The target was YALI0E26433p, from Saccharomycetales.

Target sequence: MPTLHCLADLCLIPIGTGNASVSEYVTDVVRVIKASGLHYVLHSAGTTIEGPWDEVCATIGKAHEALHEKGVVRIQSDIRIGTRTDKDQSPQDKIDAVMRHLSKDEEKK

Starting antibody Fv, numbered sequentially along each chain: VH: QVQLQESGAGLVKPSETLSLTCGVAGGSITGELWSWIRQPPGKGLEWIGEILHGVDPNYNPSLKSRVTISVDTSKSQFSLKLSSVTAADTAVYYCAREGVSASGNLYFDYWGQGTLVTVSS VL: DIQMTQSPSILSASVGDRVTITCRASQSIYNRLAWYQQKPGKAPTLVIYDASTLASGVPSRFSGTESGTEFTLTISSLQPDDFATYYCQQDYNLPLTFGQGTKLEIK

Folding the sequences together gives this model.
Amino acid sequence: MPTLHCLADLCLIPIGTGNASVSEYVTDVVRVIKASGLHYVLHSAGTTIEGPWDEVCATIGKAHEALHEKGVVRIQSDIRIGTRTDKDQSPQDKIDAVMRHLSKDEEKK
Amino acid sequence: QVQLQESGAGLVKPSETLSLTCGVAGGSITGELWSWIRQPPGKGLEWIGEILHGVDPNYNPSLKSRVTISVDTSKSQFSLKLSSVTAADTAVYYCAREGVSASGNLYFDYWGQGTLVTVSS
Amino acid sequence: DIQMTQSPSILSASVGDRVTITCRASQSIYNRLAWYQQKPGKAPTLVIYDASTLASGVPSRFSGTESGTEFTLTISSLQPDDFATYYCQQDYNLPLTFGQGTKLEIK
């Protein structure tokens, strides 16, 4: 199993929820990610999560489980994962880069 | 409305284990993040750790080797154990719930009233 | 660990005054800051979250602003109920950390 440090952009999409509040599902997902202890940023396009590959993927899986336990029968996640091995960045530097990018996109809207 | 109440012994001897329980009423103990926070008399607030049922707890690194937080769903309680205590562990101990904003930010929206634990021979 | 530094440590003011309390983070935390009010012998209560959003039931005389790593809590017209100790708290990184507190006293 790879243990590479990664940055994952997660867009988790519950399917067939009808009238259930979308904001309640987002809150549940955030709680799971927070409980993992991983660095994360919630943004308009989803959630960016940073950490070891295995922990990030396990956390995404736990977010799916949390929603299934609440009765969501189908979930699709769009996930983009990047890794790099040529630079040792602090967790703050990585999150700062993501936040700068997201801020520019929100300003253009 | 969620209500939190700390309970446990108010006096603990040095080198022993401090043990507290937080009872949760008016809400479900699963699906929420629960924290322990302490405040030495006349001093500021220190976060001890947090737990989400079914997930390994997160602890303040300054206390990690001595702290255990756990959930008992059948009693609607979560607990704190702090081993090998010294006088420096004398504080008011609070349990709290972590709310989540629309921005994904966490804050402590409900607090217990606090319980003083004194470490003394 | 992210250090949160509050100033002043003690602030003396009169009813009706406009008061400002400052909290500085040791690094960027974006808007991931909350303010709490604590009265003697009581638990803290939430005043502001997301740096500038008033918590439910908090009077509109309270407001929060951010600029870079500096965050400000303002009370526009101080009331007797507002004399307390105020703490900022960041939730950007673990461990969660609080400022050392600002005691707001009656002059």

Structures and outcomes were computed rather than measured, with effects on binding predicted by scoring modelled interfaces.

## Variant 1: Asp56 and Arg32

Heavy-chain p.Asp56Pro with light-chain p.Arg32Tyr gave a large predicted loss against the starting design. Arg32 had packed against target Tyr40 and hydrogen-bonded to its backbone and side chain, while Asp56 only grazed target Ala35. The variant could not be placed reliably. Lost hydrogen bonds or proline's backbone constraint could have been responsible.

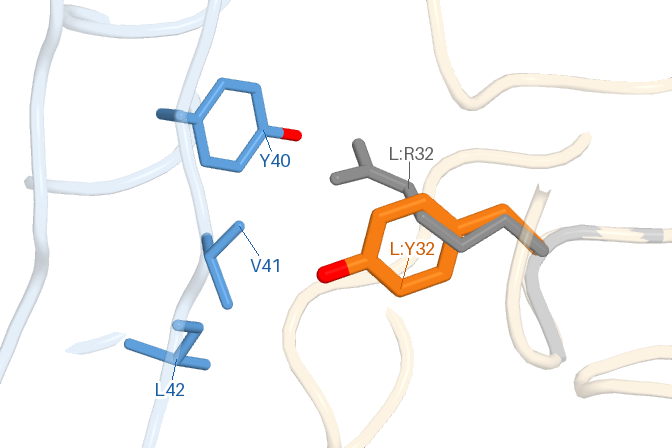
Light-chain p.Arg32Tyr overlaid on the earlier pose, with the old side chain gray, the new one orange and target Tyr40, Val41 and Leu42 blue. In every panel, a dashed line is a polar contact in that particular model; only those that persist from model to model count as bonds in the text.

## Variant 2: Leu106 and Leu94

Heavy-chain p.Leu106Phe with light-chain p.Leu94Arg was superior by the score and became the working design. Leu106 had packed only against target Lys34, whereas the larger phenylalanine also reached target Val30 and Arg31. Leu94 had hardly met the target, but Arg94 lay against Lys34 and hydrogen-bonded to its backbone, despite their like charges.

Light-chain Asp91 also gained a salt bridge to that lysine, while light-chain Arg32 stopped packing against target Tyr40. Neither mutation could be credited alone.

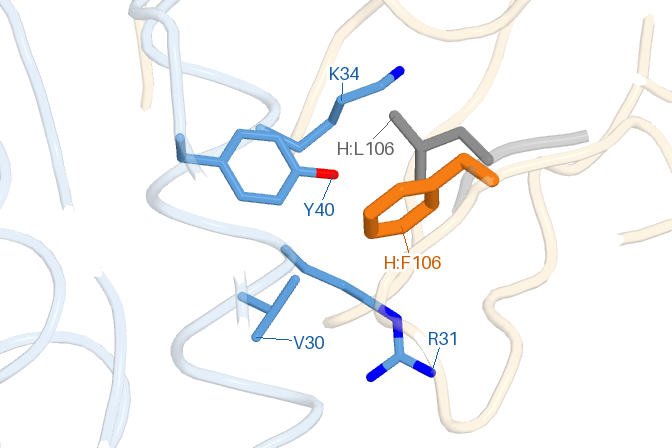
Heavy-chain p.Leu106Phe beside target Val30, Arg31, Lys34 and Tyr40.

## Variant 3: Leu33

Heavy-chain p.Leu33Gln was predicted to be severely damaging. Leucine in CDR-H1 had rested against target Arg31, Lys34 and Ala35, and no dependable pose emerged with glutamine. A polar amide probably suited neither the alanine nor the hydrocarbon stems of the two basic residues.

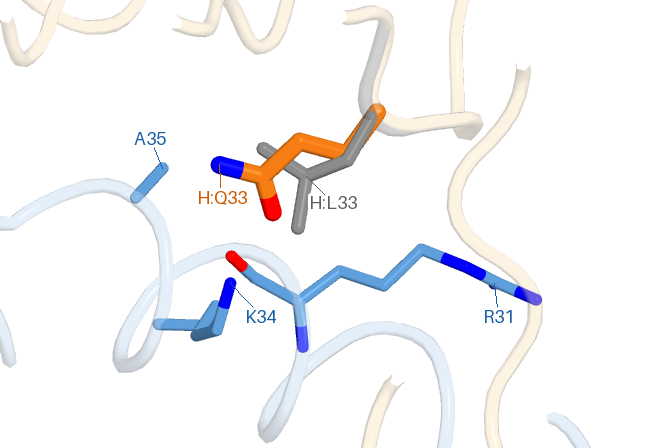
Heavy-chain p.Leu33Gln overlaid on the earlier pose, with target Arg31, Lys34 and Ala35.

## Variant 4: Ala102 and Arg32

Combining heavy-chain p.Ala102Leu and light-chain p.Arg32Met brought a predicted loss. Position 102 merely brushed target Leu42 with either side chain. Arg32 by now touched target Tyr40, Val41 and Met99 only lightly, and methionine kept no consistent contact. These small differences did not clearly explain the result.

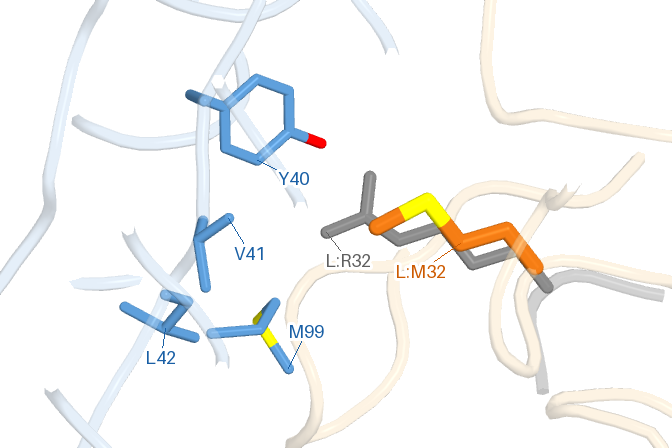
Light-chain p.Arg32Met near target Tyr40, Val41, Leu42 and Met99.

## Variant 5: Leu52

Heavy-chain p.Leu52Pro was predicted to destabilize the complex greatly. Leucine had covered Val32 and Ala35 on a target helix, and the proline variant had no reliable placement. Proline may have both shortened this hydrophobic reach and distorted CDR-H2.

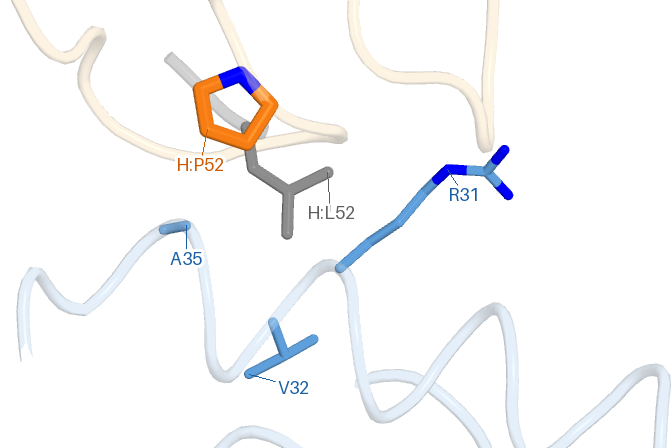
Heavy-chain p.Leu52Pro with target Arg31, Val32 and Ala35.

## Variant 6: Phe106

With heavy-chain p.Phe106Arg, the design was far inferior by the score. The CDR-H3 ring had lain across target Val30, Arg31 and Lys34, and the arginine complex could not be modelled with confidence. A positive charge beside two basic target residues was probably a poor exchange for nonpolar packing.

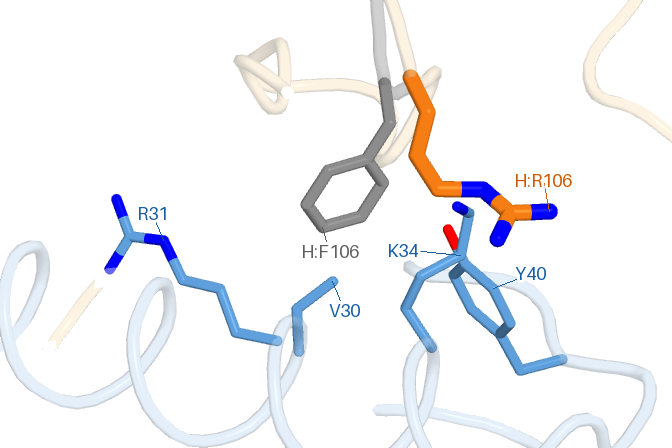
Heavy-chain p.Phe106Arg overlaid on the earlier pose, near target Val30, Arg31, Lys34 and Tyr40.

## Variant 7: Val55

Heavy-chain p.Val55Asn was predicted to be advantageous and joined the working design. Both side chains packed against target Ala35. Nearby, heavy-chain Asn58 gained a hydrogen bond to the backbone of target Lys34, while light-chain Tyr30 lost one to the backbone of target Asp96. The direct contact did not explain the gain, though asparagine may have let CDR-H2 settle more favorably.

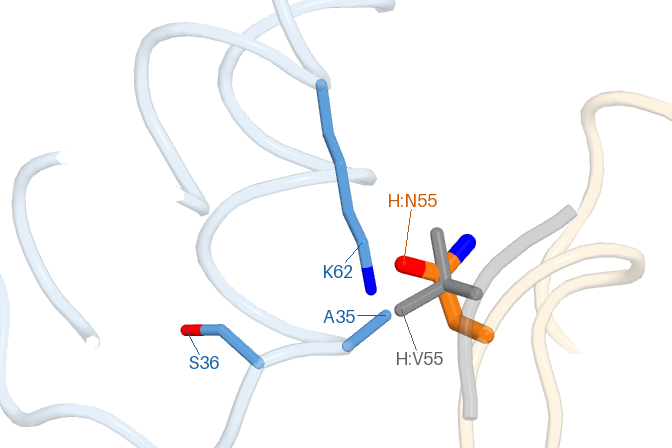
Heavy-chain p.Val55Asn beside target Ala35, Ser36 and Lys62.

## Variant 8: Leu33

A predicted loss followed heavy-chain p.Leu33Trp. Tryptophan kept leucine's contacts with target Lys34 and Ala35 but not Arg31, and heavy-chain Leu52 lost its packing against target Arg31, Val32 and Ala35. The bulky indole seemed to hold this neighbor away from the helix.

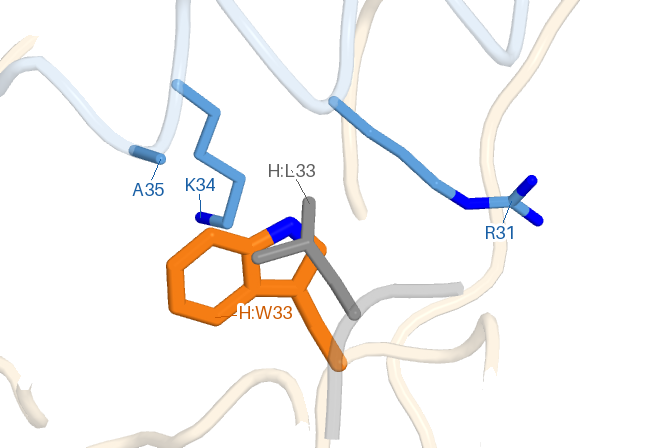
Heavy-chain p.Leu33Trp with target Arg31, Lys34 and Ala35.

## Variant 9: Asn55 and Gly104

Together, heavy-chain p.Asn55Asp and p.Gly104Met were predicted to be highly damaging. Asn55 had rested on target Ala35, and the Gly104 backbone had hydrogen-bonded to target Tyr40. No trustworthy pose remained. A charge against alanine may have been costly, or methionine may have crowded CDR-H3, but the effects were not separated.

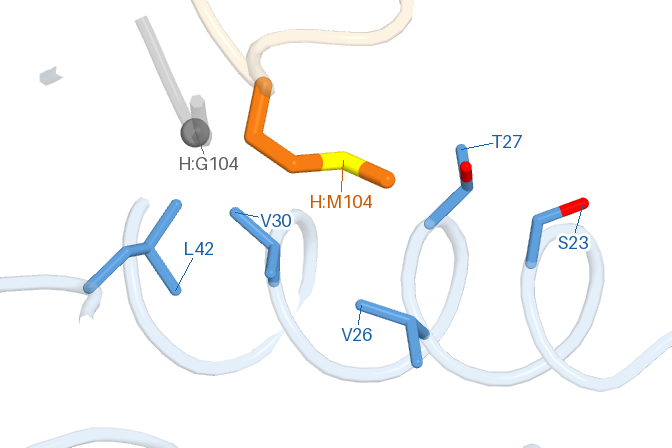
Heavy-chain p.Gly104Met near target Ser23, Val26, Thr27, Val30 and Leu42.

## Variant 10: Phe106

Heavy-chain p.Phe106Trp produced a large predicted loss. Tryptophan retained the packing against target Val30, Arg31 and Lys34 and added a hydrogen bond to target Tyr40, while the heavy-chain Gly31 backbone gained one to Arg31. However, Lys34 lost its backbone hydrogen bond with heavy-chain Asn58 and its salt bridge with light-chain Asp91. The contacts did not account for so steep a fall; the larger ring may have strained the fit.

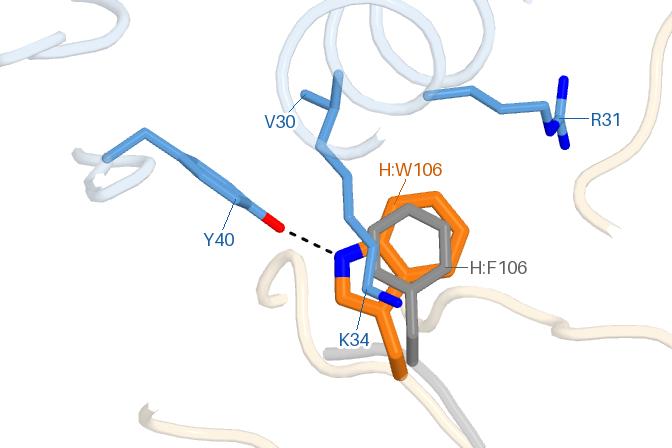
Heavy-chain p.Phe106Trp beside target Val30, Arg31, Lys34 and Tyr40.

## Variant 11: Tyr92

Light-chain p.Tyr92Met was predicted to be tolerated, scoring about the same, and was not retained. Tyrosine had packed against target Ile95 and hydrogen-bonded to target Asp96, whereas methionine made no lasting contact. This suggested that those CDR-L3 contacts contributed little overall.

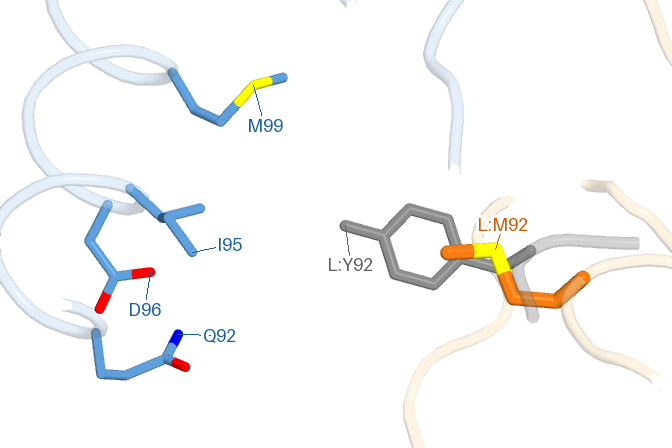
Light-chain p.Tyr92Met with target Gln92, Ile95, Asp96 and Met99.

## Variant 12: Glu32 and Leu52

Pairing heavy-chain p.Glu32Gln with p.Leu52Asp was predicted to destabilize the complex severely. Glu32 had formed a salt bridge with target Arg31, and Leu52 had packed against target Arg31, Val32 and Ala35. The variant's placement was uncertain. Neutralizing the glutamate, putting a carboxylate on a nonpolar patch, or both could have explained the loss.

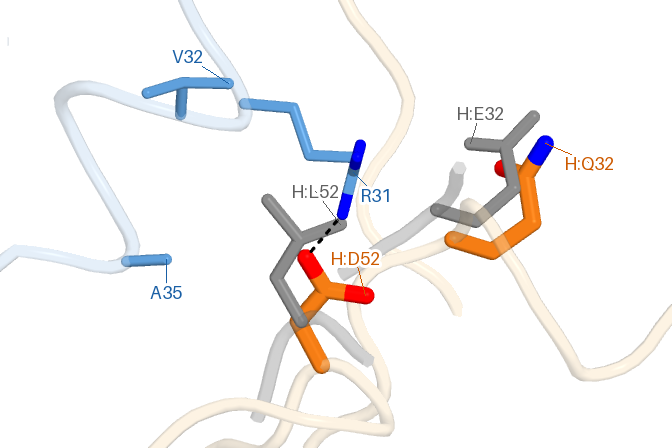
Heavy-chain p.Leu52Asp and p.Glu32Gln near target Arg31, Val32 and Ala35.

## Variant 13: Glu98

Heavy-chain p.Glu98Asp was roughly equivalent by the score, so glutamate stayed. The shorter acid preserved the salt bridge to target Lys34, although light-chain Asp91 lost its own and light-chain Arg94 gained contacts with target Gly37. Either length appeared sufficient to reach the lysine.

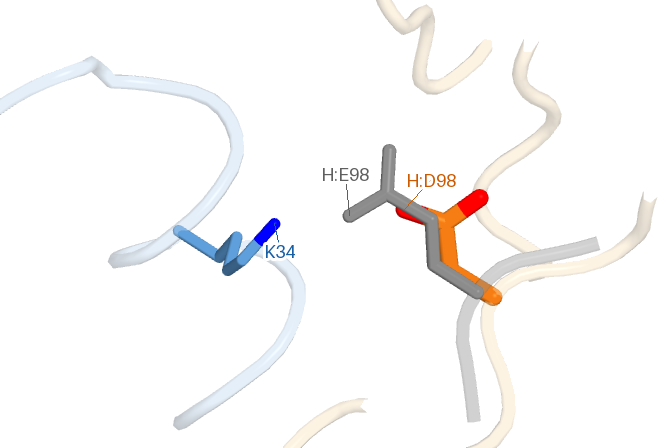
Heavy-chain p.Glu98Asp beside target Lys34.

## Variant 14: Arg94

Light-chain p.Arg94Tyr was predicted to stabilize the complex and entered the working design. Tyrosine kept the hydrogen bond to the backbone of target Lys34, added one to its side chain and packed against Gly37 in a target loop. Replacing charge repulsion with a neutral polar partner probably outweighed the lysine's lost links to heavy-chain Asn58 and light-chain Asp91.

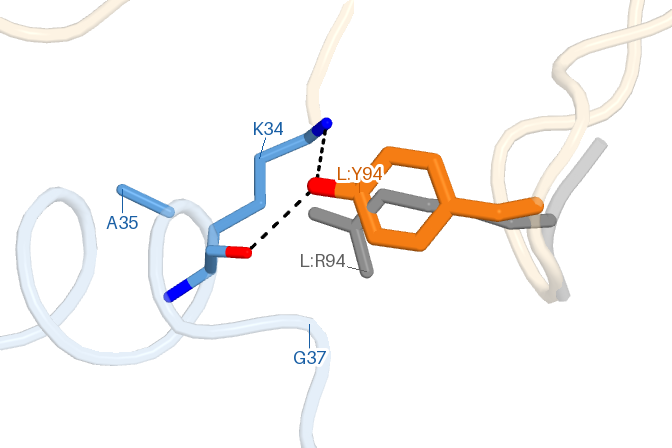
Light-chain p.Arg94Tyr with target Lys34, Ala35 and Gly37.

## Variant 15: Ala102

Heavy-chain p.Ala102Gly was predicted to be neutral and was not kept. Both residues only skimmed target Leu42, so the methyl group seemed dispensable.

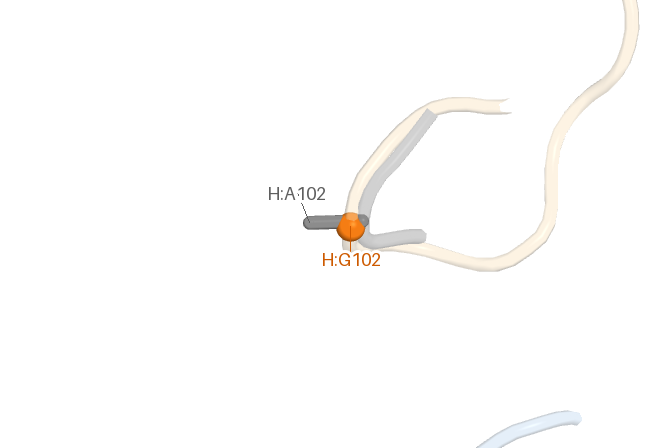
Heavy-chain p.Ala102Gly, with no target residue near enough to draw.

## The resulting design

The best design carried heavy-chain p.Val55Asn and p.Leu106Phe and light-chain p.Leu94Tyr. It was far superior to the start by the score, and its interface was predicted with moderate confidence.

Its sequence: VH: QVQLQESGAGLVKPSETLSLTCGVAGGSITGELWSWIRQPPGKGLEWIGEILHGNDPNYNPSLKSRVTISVDTSKSQFSLKLSSVTAADTAVYYCAREGVSASGNFYFDYWGQGTLVTVSS VL: DIQMTQSPSILSASVGDRVTITCRASQSIYNRLAWYQQKPGKAPTLVIYDASTLASGVPSRFSGTESGTEFTLTISSLQPDDFATYYCQQDYNYPLTFGQGTKLEIK

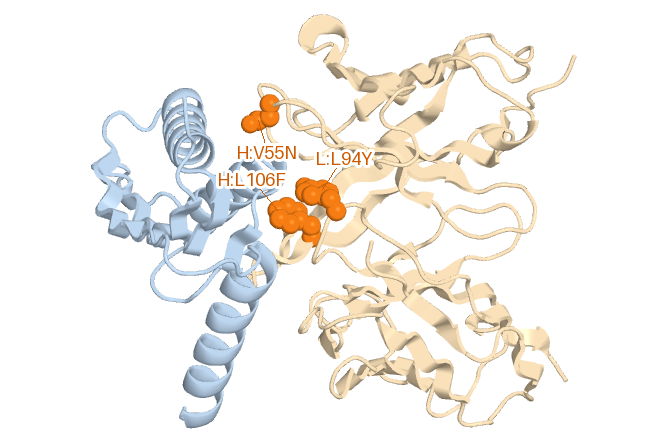
The whole complex, with the target pale blue, the binder pale orange and side chains differing from the start as orange spheres.

The predictions favored close packing along the target helix from Val30 to Ala35, using heavy-chain Leu33, Leu52 and Phe106, with asparagine preferred over valine at heavy-chain 55. The helix's basic residues had acidic partners: heavy-chain Glu32 for target Arg31, and heavy-chain Glu50 and either acid at 98 for target Lys34. Beside that lysine, light-chain 94 did better with a neutral, hydrogen-bonding tyrosine than with arginine.

Heavy-chain Gly104 and light-chain Arg32 hydrogen-bonded to target Tyr40 and seemed worth preserving, although each was mutated only in a pair. Light-chain 92 and heavy-chain 102 offered some latitude. The predictions disfavored glutamine at heavy-chain 33, proline and possibly aspartate at 52, arginine at 106, and the bulk of tryptophan at either 33 or 106.